The target is a YciI family protein from an unclassified Variovorax.

Target sequence: MKFVILRKADRQTEAGPAIDQTLPVDASLPHATLQPSSKGVRLRFGPDGPRVLPGPFEHTEELVAGFGYLEAESLPAATDRLVRWTPAAGAPPVLEVRESGCPGGLPGIHSAAAGQGTDPRFMVMLMSDAQLEADEPPEPKRLDAMARRNEESVAGGVLVAGDGLKSTAKGARVAFAAGRPTVLDGPFAEAKELIAGFWVIRAPTMAQAIEWASRYPYAPVNPVVEIRPVRESAR

Starting binder sequence: SSSYSELLDLFIRYVTEKYGDADEIYERFKELLKEDFSADDLKRIIDFLKRFGFENEDARNKAIAALEEALKRR

A model of the two together, with the target as the first chain:
């Protein structure tokens, strides 16, 4: 089974060391460290169209600082591997473990050819809601629209990675305090800052990332999405 | 990036700026607007800025006015 590992952060920890260098994730699968939320925006959709809300975002340990993948036989097996992992000194992470997969069966995206682009990367994150937390599949027309947009965006060299996340009922968090891991099983309650899915795109600037994200046919009626630049490392 | 991409990026930075850099960003995009942009490119940027709501509506309106003035000079 594939699990998405989210590095959770607050304002103090989001600007820390590159997490993908220390995270126990599969380097052959998609992964990224995000720039701080001060470099990001949220799009809030409403009756007057999308509204751009600049960062930083004021949340305790609910910001995403990075992601990667872990293969394991089960959620307990995935969390046990994180419990056995030793975090770098001075950077006690909170790791959120989510089963990969979109309700309704849209495939995850891992474009090997996407490594050829030179445009910066952005992570687009759909904020969850009650329907998504119930693992309810979107209407078939919405699924078809999402699938078509994904295919077009992969073919255009824009979309390089993406996946749905199953509800937090199928997830866990591992926190490290004084080097000691603590496991919290999902669901993670009523937080509006949970994500339900993500896209990693290449775009020349934040403005083009906003344009792409604003035209995506998200399943929720009034979605909220967060757009974060990826922290690029020199090879 | 191209001059078009740079101009669009400067507008987004200007209308989302929360700190004291806004005047510098505005002056730089005014300087960039002296370049020969097509009417279609200017219209696309104007339409982008009008399509989205922003917390700093005064900055958005000022940016649109500068683009509209550049379009008139076409």
């Amino acid at each position: 089974m594939k699990f998405v590992i989210l590095r959770k952060a607050d304002r103090q920890t989001e600007a820390g060391p590159a997490i993908d260098q220390t995270l126990p994730v599969d380097a052959s699968l998609p992964h990224a460290t995000l720039q701080p939320s001060s470099k990001g925006v949220r799009l809030r959709f409403g009756p007057d169209g999308p509204r751009v809300l600049p960062g930083p975002f004021e949340h305790t340990e609910e910001l995403v600082a990075g992601f990667g993948y872990l293969e394991a036989e089960s959620l307990p097996a995935a969390t046990d591997r994180l419990v056995r992992w030793t975090p770098a000194a001075g950077a006690p992470p909170v790791l959120e473990v989510r089963e990969s997969g979109c309700p309704g069966g849209l495939p995850g995206i891992h474009s090997a050819a996407a490594g050829q682009g030179t445009d910066p990367r952005f992570m687009v994150m759909l904020m969850s809601d009650a329907q998504l937390e119930a693992d309810e599949p979107p209407e078939p027309k919405r699924l078809d629209a999402m699938a078509r947009r994904n295919e077009e965006s992969v073919a255009g060299g824009v979309l390089v990675a993406g996946d749905g996340l199953k509800s937090t009922a199928k997830g866990a968090r591992v926190a490290f305090a004084a080097g000691r891991p603590t496991v919290l099983d999902g669901p993670f309650a009523e937080a509006k800052e949970l994500i339900a899915g993500f896209w990693v795109i290449r775009a020349p600037t934040m403005a083009q990332a906003i344009e792409w994200a604003s035209r995506y046919p998200y399943a929720p009626v009034n979605p909220v999405v967060e757009i974060r630049p990826v922290r690029e490392s020199a090879r | 990036s191209s001059s078009y991409s740079e101009l669009l990026d400067l507008f987004i930075r200007y209308v989302t700026e929360k700190y004291g850099d806004a005047d510098e960003i505005y002056e730089r995009f005014k300087e960039l607007l002296k370049e020969d942009f097509s009417a279609d490119d200017l219209k696309r940027i104007i339409d982008f800025l009008k399509r989205f709501g922003f917390e700093n509506e005064d900055a958005r309106n000022k940016a649109i006015a500068a683009l509209e003035e550049a379009l008139k000079r076409r």

All structures and outcomes here are computed predictions, not measurements.

## Variant 1

Is predicted binding gained or reduced with Y4→L in the binder's first helix?

Result: Neither; it is about the same. The tyrosine only grazes target Q208, and leucine makes no lasting contact, suggesting that this position contributes little. The starting design remains the parent.

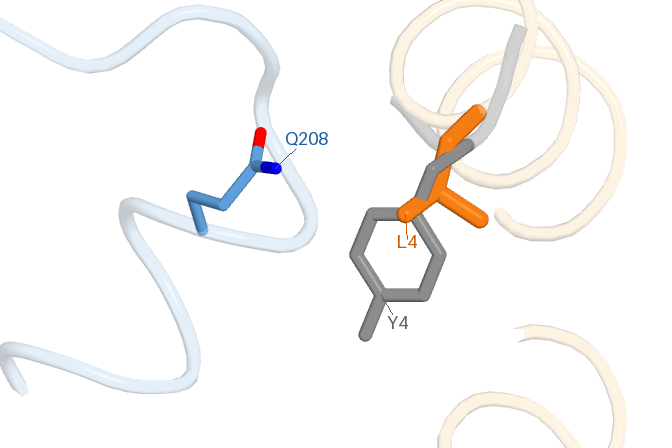
Y4→L beside target Q208, with the old side chain gray, the new one orange and target residues blue. In every panel, a dashed line is a polar contact in that particular model; the text counts only contacts that most of the models share.

## Variant 2

Tighter or looser predicted binding after D9→L, also in the first helix?

Result: Much looser. The aspartate rests against target T205, in a loop leading into a helix. With leucine, the binder cannot be placed reliably, so the new contacts are unknown. The site may need a small, polar side chain. D9 stays.

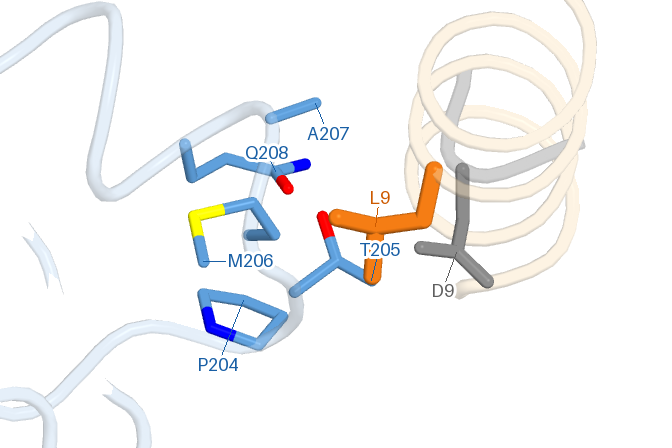
D9→L laid onto the parent's pose, beside target P204 through Q208.

## Variant 3

What is D9→Y predicted to do to the interaction with the target?

Result: It loosens the interaction greatly, again leaving no trustworthy pose. Like leucine, tyrosine puts a larger, uncharged group beside target T205. Aspartate's compact carboxylate may suit the start of the target helix, where backbone NH groups lack partners. D9 is kept.

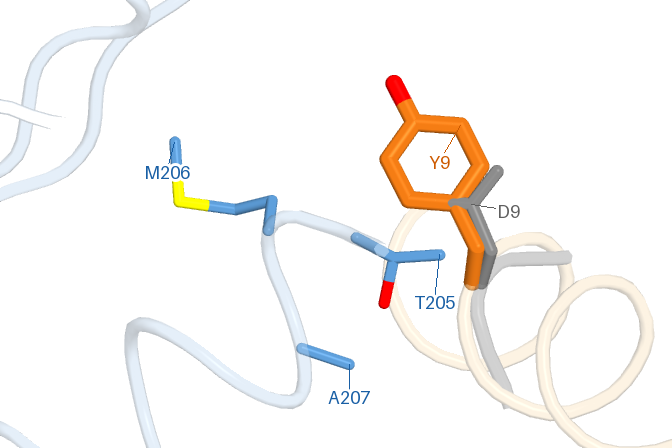
D9→Y laid onto the parent's pose, beside target T205, M206 and A207.

## Variant 4

What's the predicted verdict on F52→L, in the loop after the binder's third helix?

Result: Favourable: binding improves. Phenylalanine touches target P50 and V52 on a strand and I210 and S214 on the helix. Leucine keeps all but S214, which also loses its hydrogen bond from binder R51. The smaller side chain may fit this hydrophobic patch more comfortably. This variant becomes the parent.

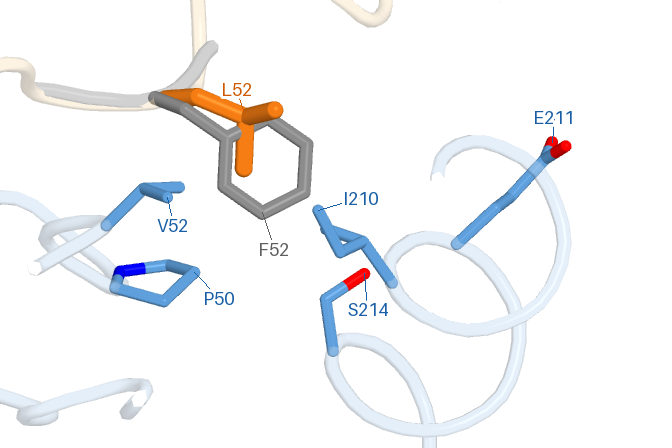
F52→L among target P50, V52, I210, E211 and S214.

## Variant 5

Does I12→L, in the first helix, raise or reduce predicted binding?

Result: Neither, to any clear degree. Leucine keeps isoleucine's contacts with target A207 and I210 and adds M206, while binder K18 loses its hold on target P54. Either hydrophobic side chain seems to serve, and I12 stays.

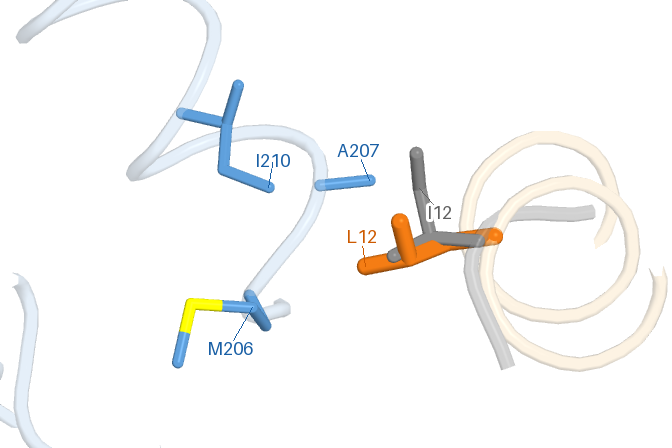
I12→L against target M206, A207 and I210.

## Variant 6

Is modelled binding tighter or looser after A63→G, in the binder's fourth helix?

Result: Tighter. Neither alanine nor glycine has a lasting contact with the target, so the contacts do not explain the gain. The new parent carries G63.

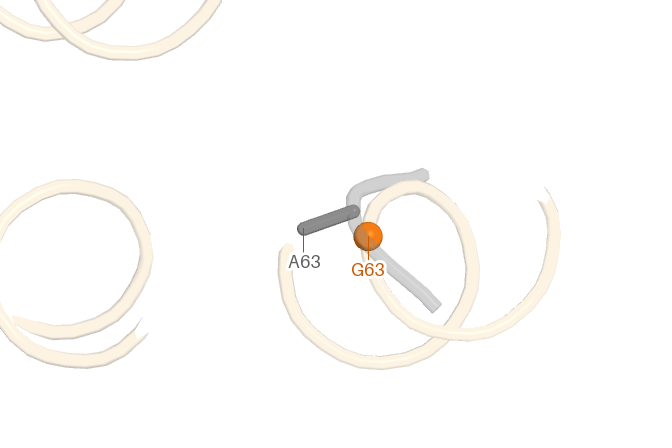
A63→G, with no target residue near enough to draw.

## Variant 7

What do L8→Q in the first helix and K18→R in the following loop do to the predicted interaction?

Result: They tighten it. Leucine only brushes target A207, Q208 and E211, whereas glutamine's amide hydrogen-bonds to the polar Q208 and E211. Arginine keeps lysine's contact with target P54 and hydrogen-bonds to the backbone of P54 and G55. Binder D9 also gains a hydrogen bond to the target's A207 backbone. The mutations arrive together, so neither can take the credit alone. Both enter the parent.

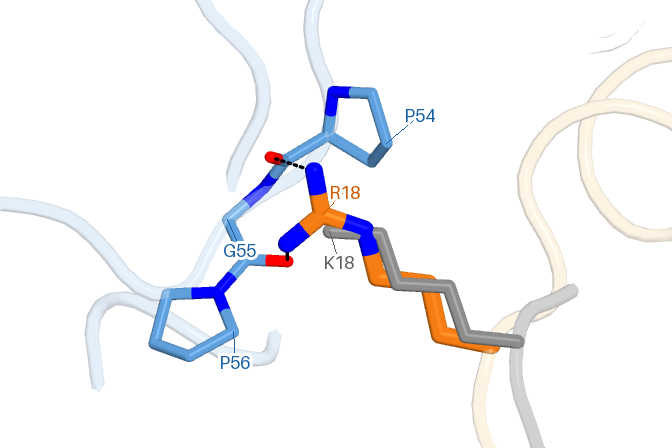
K18→R beside target P54, G55 and P56.

## Variant 8

What's the computed verdict on L52→V in the binder?

Result: Unfavourable, with much weaker binding. Leucine nestles against target P50, V52 and I210; valine loses I210 and only skims P50, V52 and S214, probably because it is too short. Binder D9 loses its bond to target A207, and a new salt bridge from binder E57 to target R51 does not make up the difference. L52 stays.

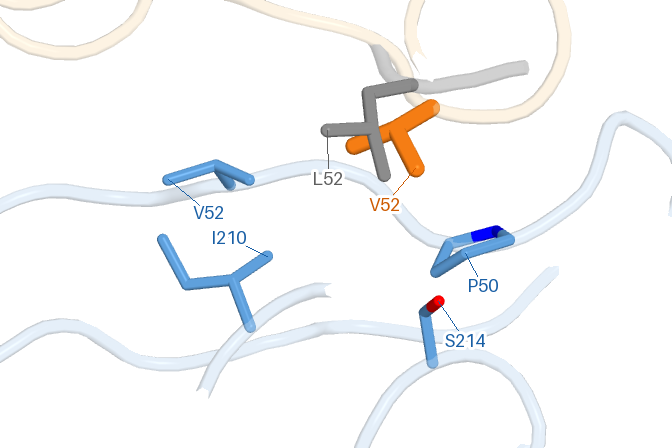
L52→V near target P50, V52, I210 and S214.

## Variant 9

Is binding expected to be gained or reduced with Q8→W?

Result: Sharply reduced. Tryptophan lies against target A207, Q208 and E211 without glutamine's hydrogen bonds. Binder S5 gains a bond to target Q208, but D9 loses its bond to target A207, and binder L52 parts from target I210. The bulky ring may disturb how the binder sits on this helix. Q8 is retained.

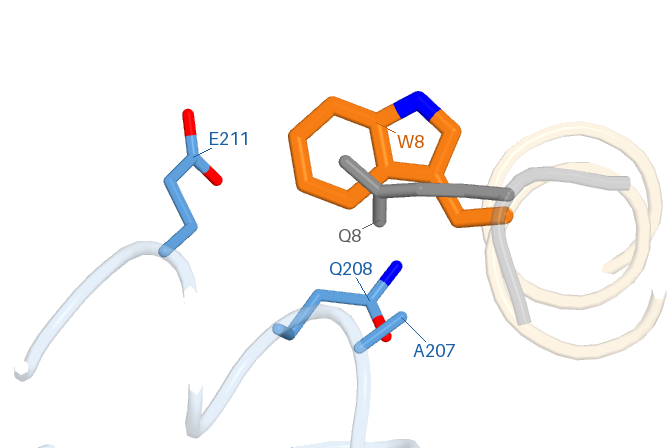
Q8→W against target A207, Q208 and E211.

## Variant 10

Tighter or looser binding in the prediction for L52→I?

Result: Far looser. Isoleucine still touches target P50 and V52 but misses I210, and binder D9 again loses its bond to target A207. Since isoleucine and leucine are the same size, shape probably matters. Isoleucine and valine both branch next to the backbone, whereas leucine and phenylalanine branch farther out and reach I210. The parent keeps L52.

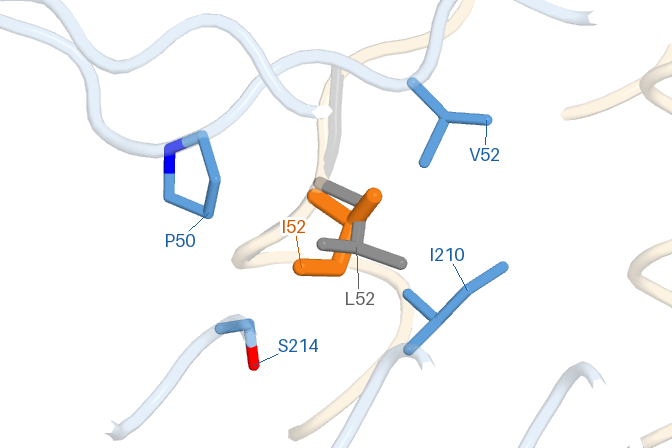
L52→I near target P50, V52, I210 and S214.

## Variant 11

What are F48→Y in the third helix and L52→F expected to do to the interaction?

Result: They loosen it. Tyrosine keeps phenylalanine's contact with target E211 and hydrogen-bonds to the target's A207 backbone, while binder Q8 loses its bond to E211. Binder F52 and R51 regain their contacts with target S214. This undoes an earlier helpful mutation, but the loss cannot be divided between the two changes. Neither is kept.

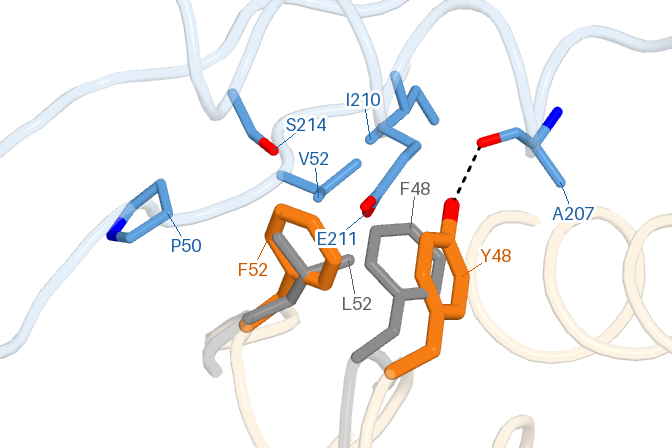
F48→Y and L52→F beside target P50, V52, A207, I210, E211 and S214.

## Variant 12

What's the predicted verdict on Y19→W, in the loop after the first helix?

Result: Neutral. Binding is essentially unchanged. Tyrosine just grazes target P56, whereas tryptophan meets target K39 and V41 and hydrogen-bonds to the S38 backbone. Binder R18 loses its bond to the target's P54 backbone. The new contacts bring no net benefit, and Y19 stays.

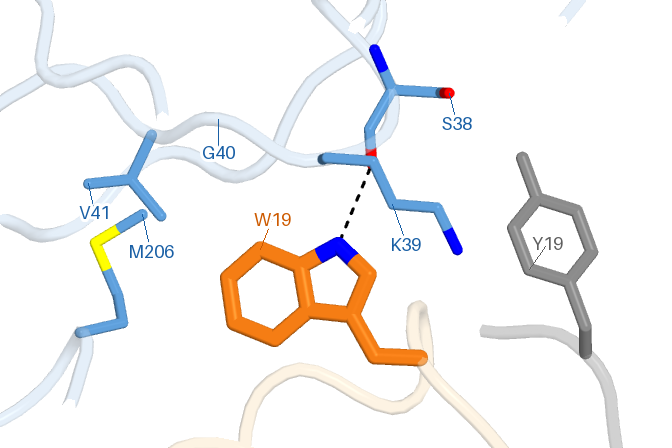
Y19→W near target S38 through V41 and M206, with the old binder laid onto the new pose.

## Variant 13

Is computed binding gained or reduced with Y19→N?

Result: Gained. Asparagine gives up tyrosine's faint touch on target P56 and makes no lasting contact of its own. Binder R18 again loses its bond to the target's P54 backbone. The contacts do not account for the improvement, though a ring here appears dispensable. N19 joins the parent.

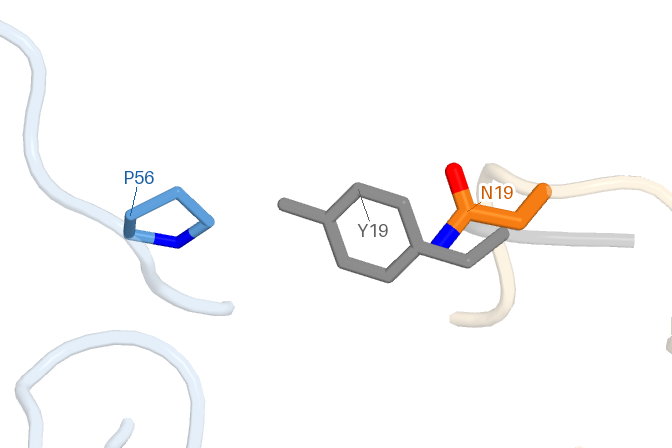
Y19→N near target P56.

## Variant 14

Tighter or looser predicted binding after F48→Y alone?

Result: Much looser. Phenylalanine sits against target I210 and E211. Tyrosine hydrogen-bonds to the backbone of target A207 and E211 but loses I210. Binder I12 also parts from I210, and S5 from target P204. Making room for the hydroxyl may cost more in close packing than its bonds repay. F48 stays.

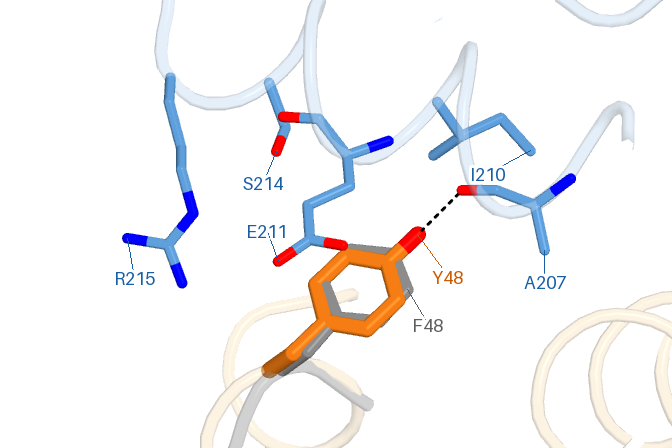
F48→Y beside target A207, I210, E211, S214 and R215.

## Variant 15

What does the model say R18→L and F48→Y together do to the interaction?

Result: They loosen it greatly. Leucine loses arginine's contact with target P54, and tyrosine again bonds to the target's A207 backbone while losing I210. Binder S5, Q8 and D9 lose contacts with target P204, E211 and A207, respectively. F48→Y is already very costly alone, so the effect of R18→L remains uncertain. The parent is unchanged.

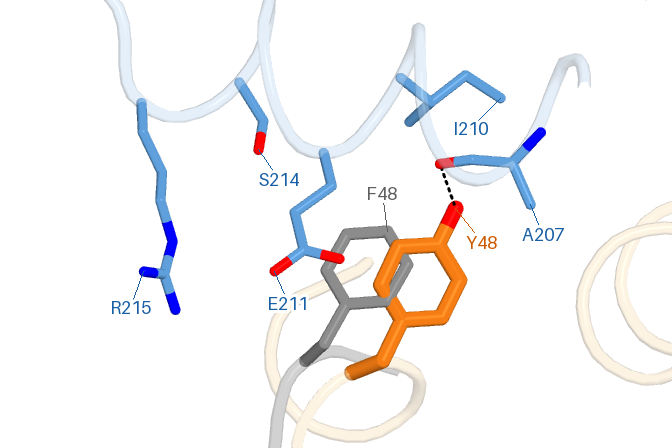
F48→Y, from the variant also carrying R18→L, beside target A207, I210, E211, S214 and R215.

## What this target wants

The best design is variant 13, carrying L8→Q, K18→R, Y19→N, F52→L and A63→G. It is predicted to bind far better than the starting design, with a confidently modelled interface.

Final binder sequence: SSSYSELQDLFIRYVTERNGDADEIYERFKELLKEDFSADDLKRIIDFLKRLGFENEDARNKGIAALEEALKRR

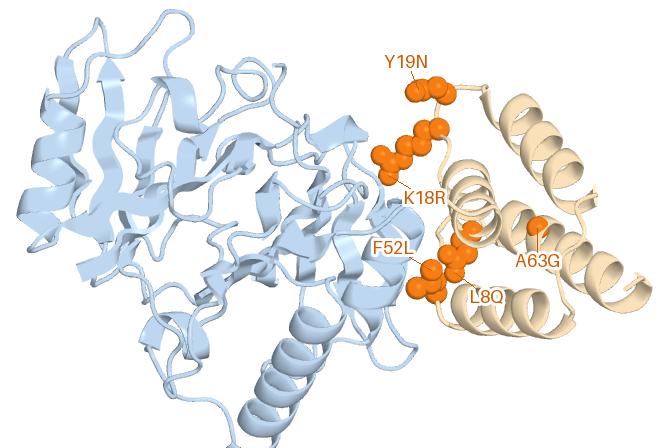
The final complex, with the target pale blue, the binder pale orange and the side chains that differ from the start as orange spheres.

The predictions favour a binder that bridges the target's helix around I210 and its strand around V52. Hydrophobic side chains gather at target I210: isoleucine or leucine at binder position 12, phenylalanine at 48, and leucine at 52, which also reaches target V52. Binder G53 forms backbone hydrogen bonds with target P50 and V52, while binder F54 touches V52, and binder T16 and R18 touch target P54.

Near the start of the target helix, the predictions favour polar side chains. Binder D9 hydrogen-bonds to the backbone of target M206 and A207, and binder Q8 to target Q208 and E211. Asparagine at 19 and glycine at 63 are favoured for reasons the contacts do not reveal.

The substitutions to avoid are leucine or tyrosine at 9, tryptophan at 8, tyrosine at 48, and valine or isoleucine at 52. In these models, an added hydrogen bond or salt bridge is no guarantee of better binding when packing against target I210 is lost.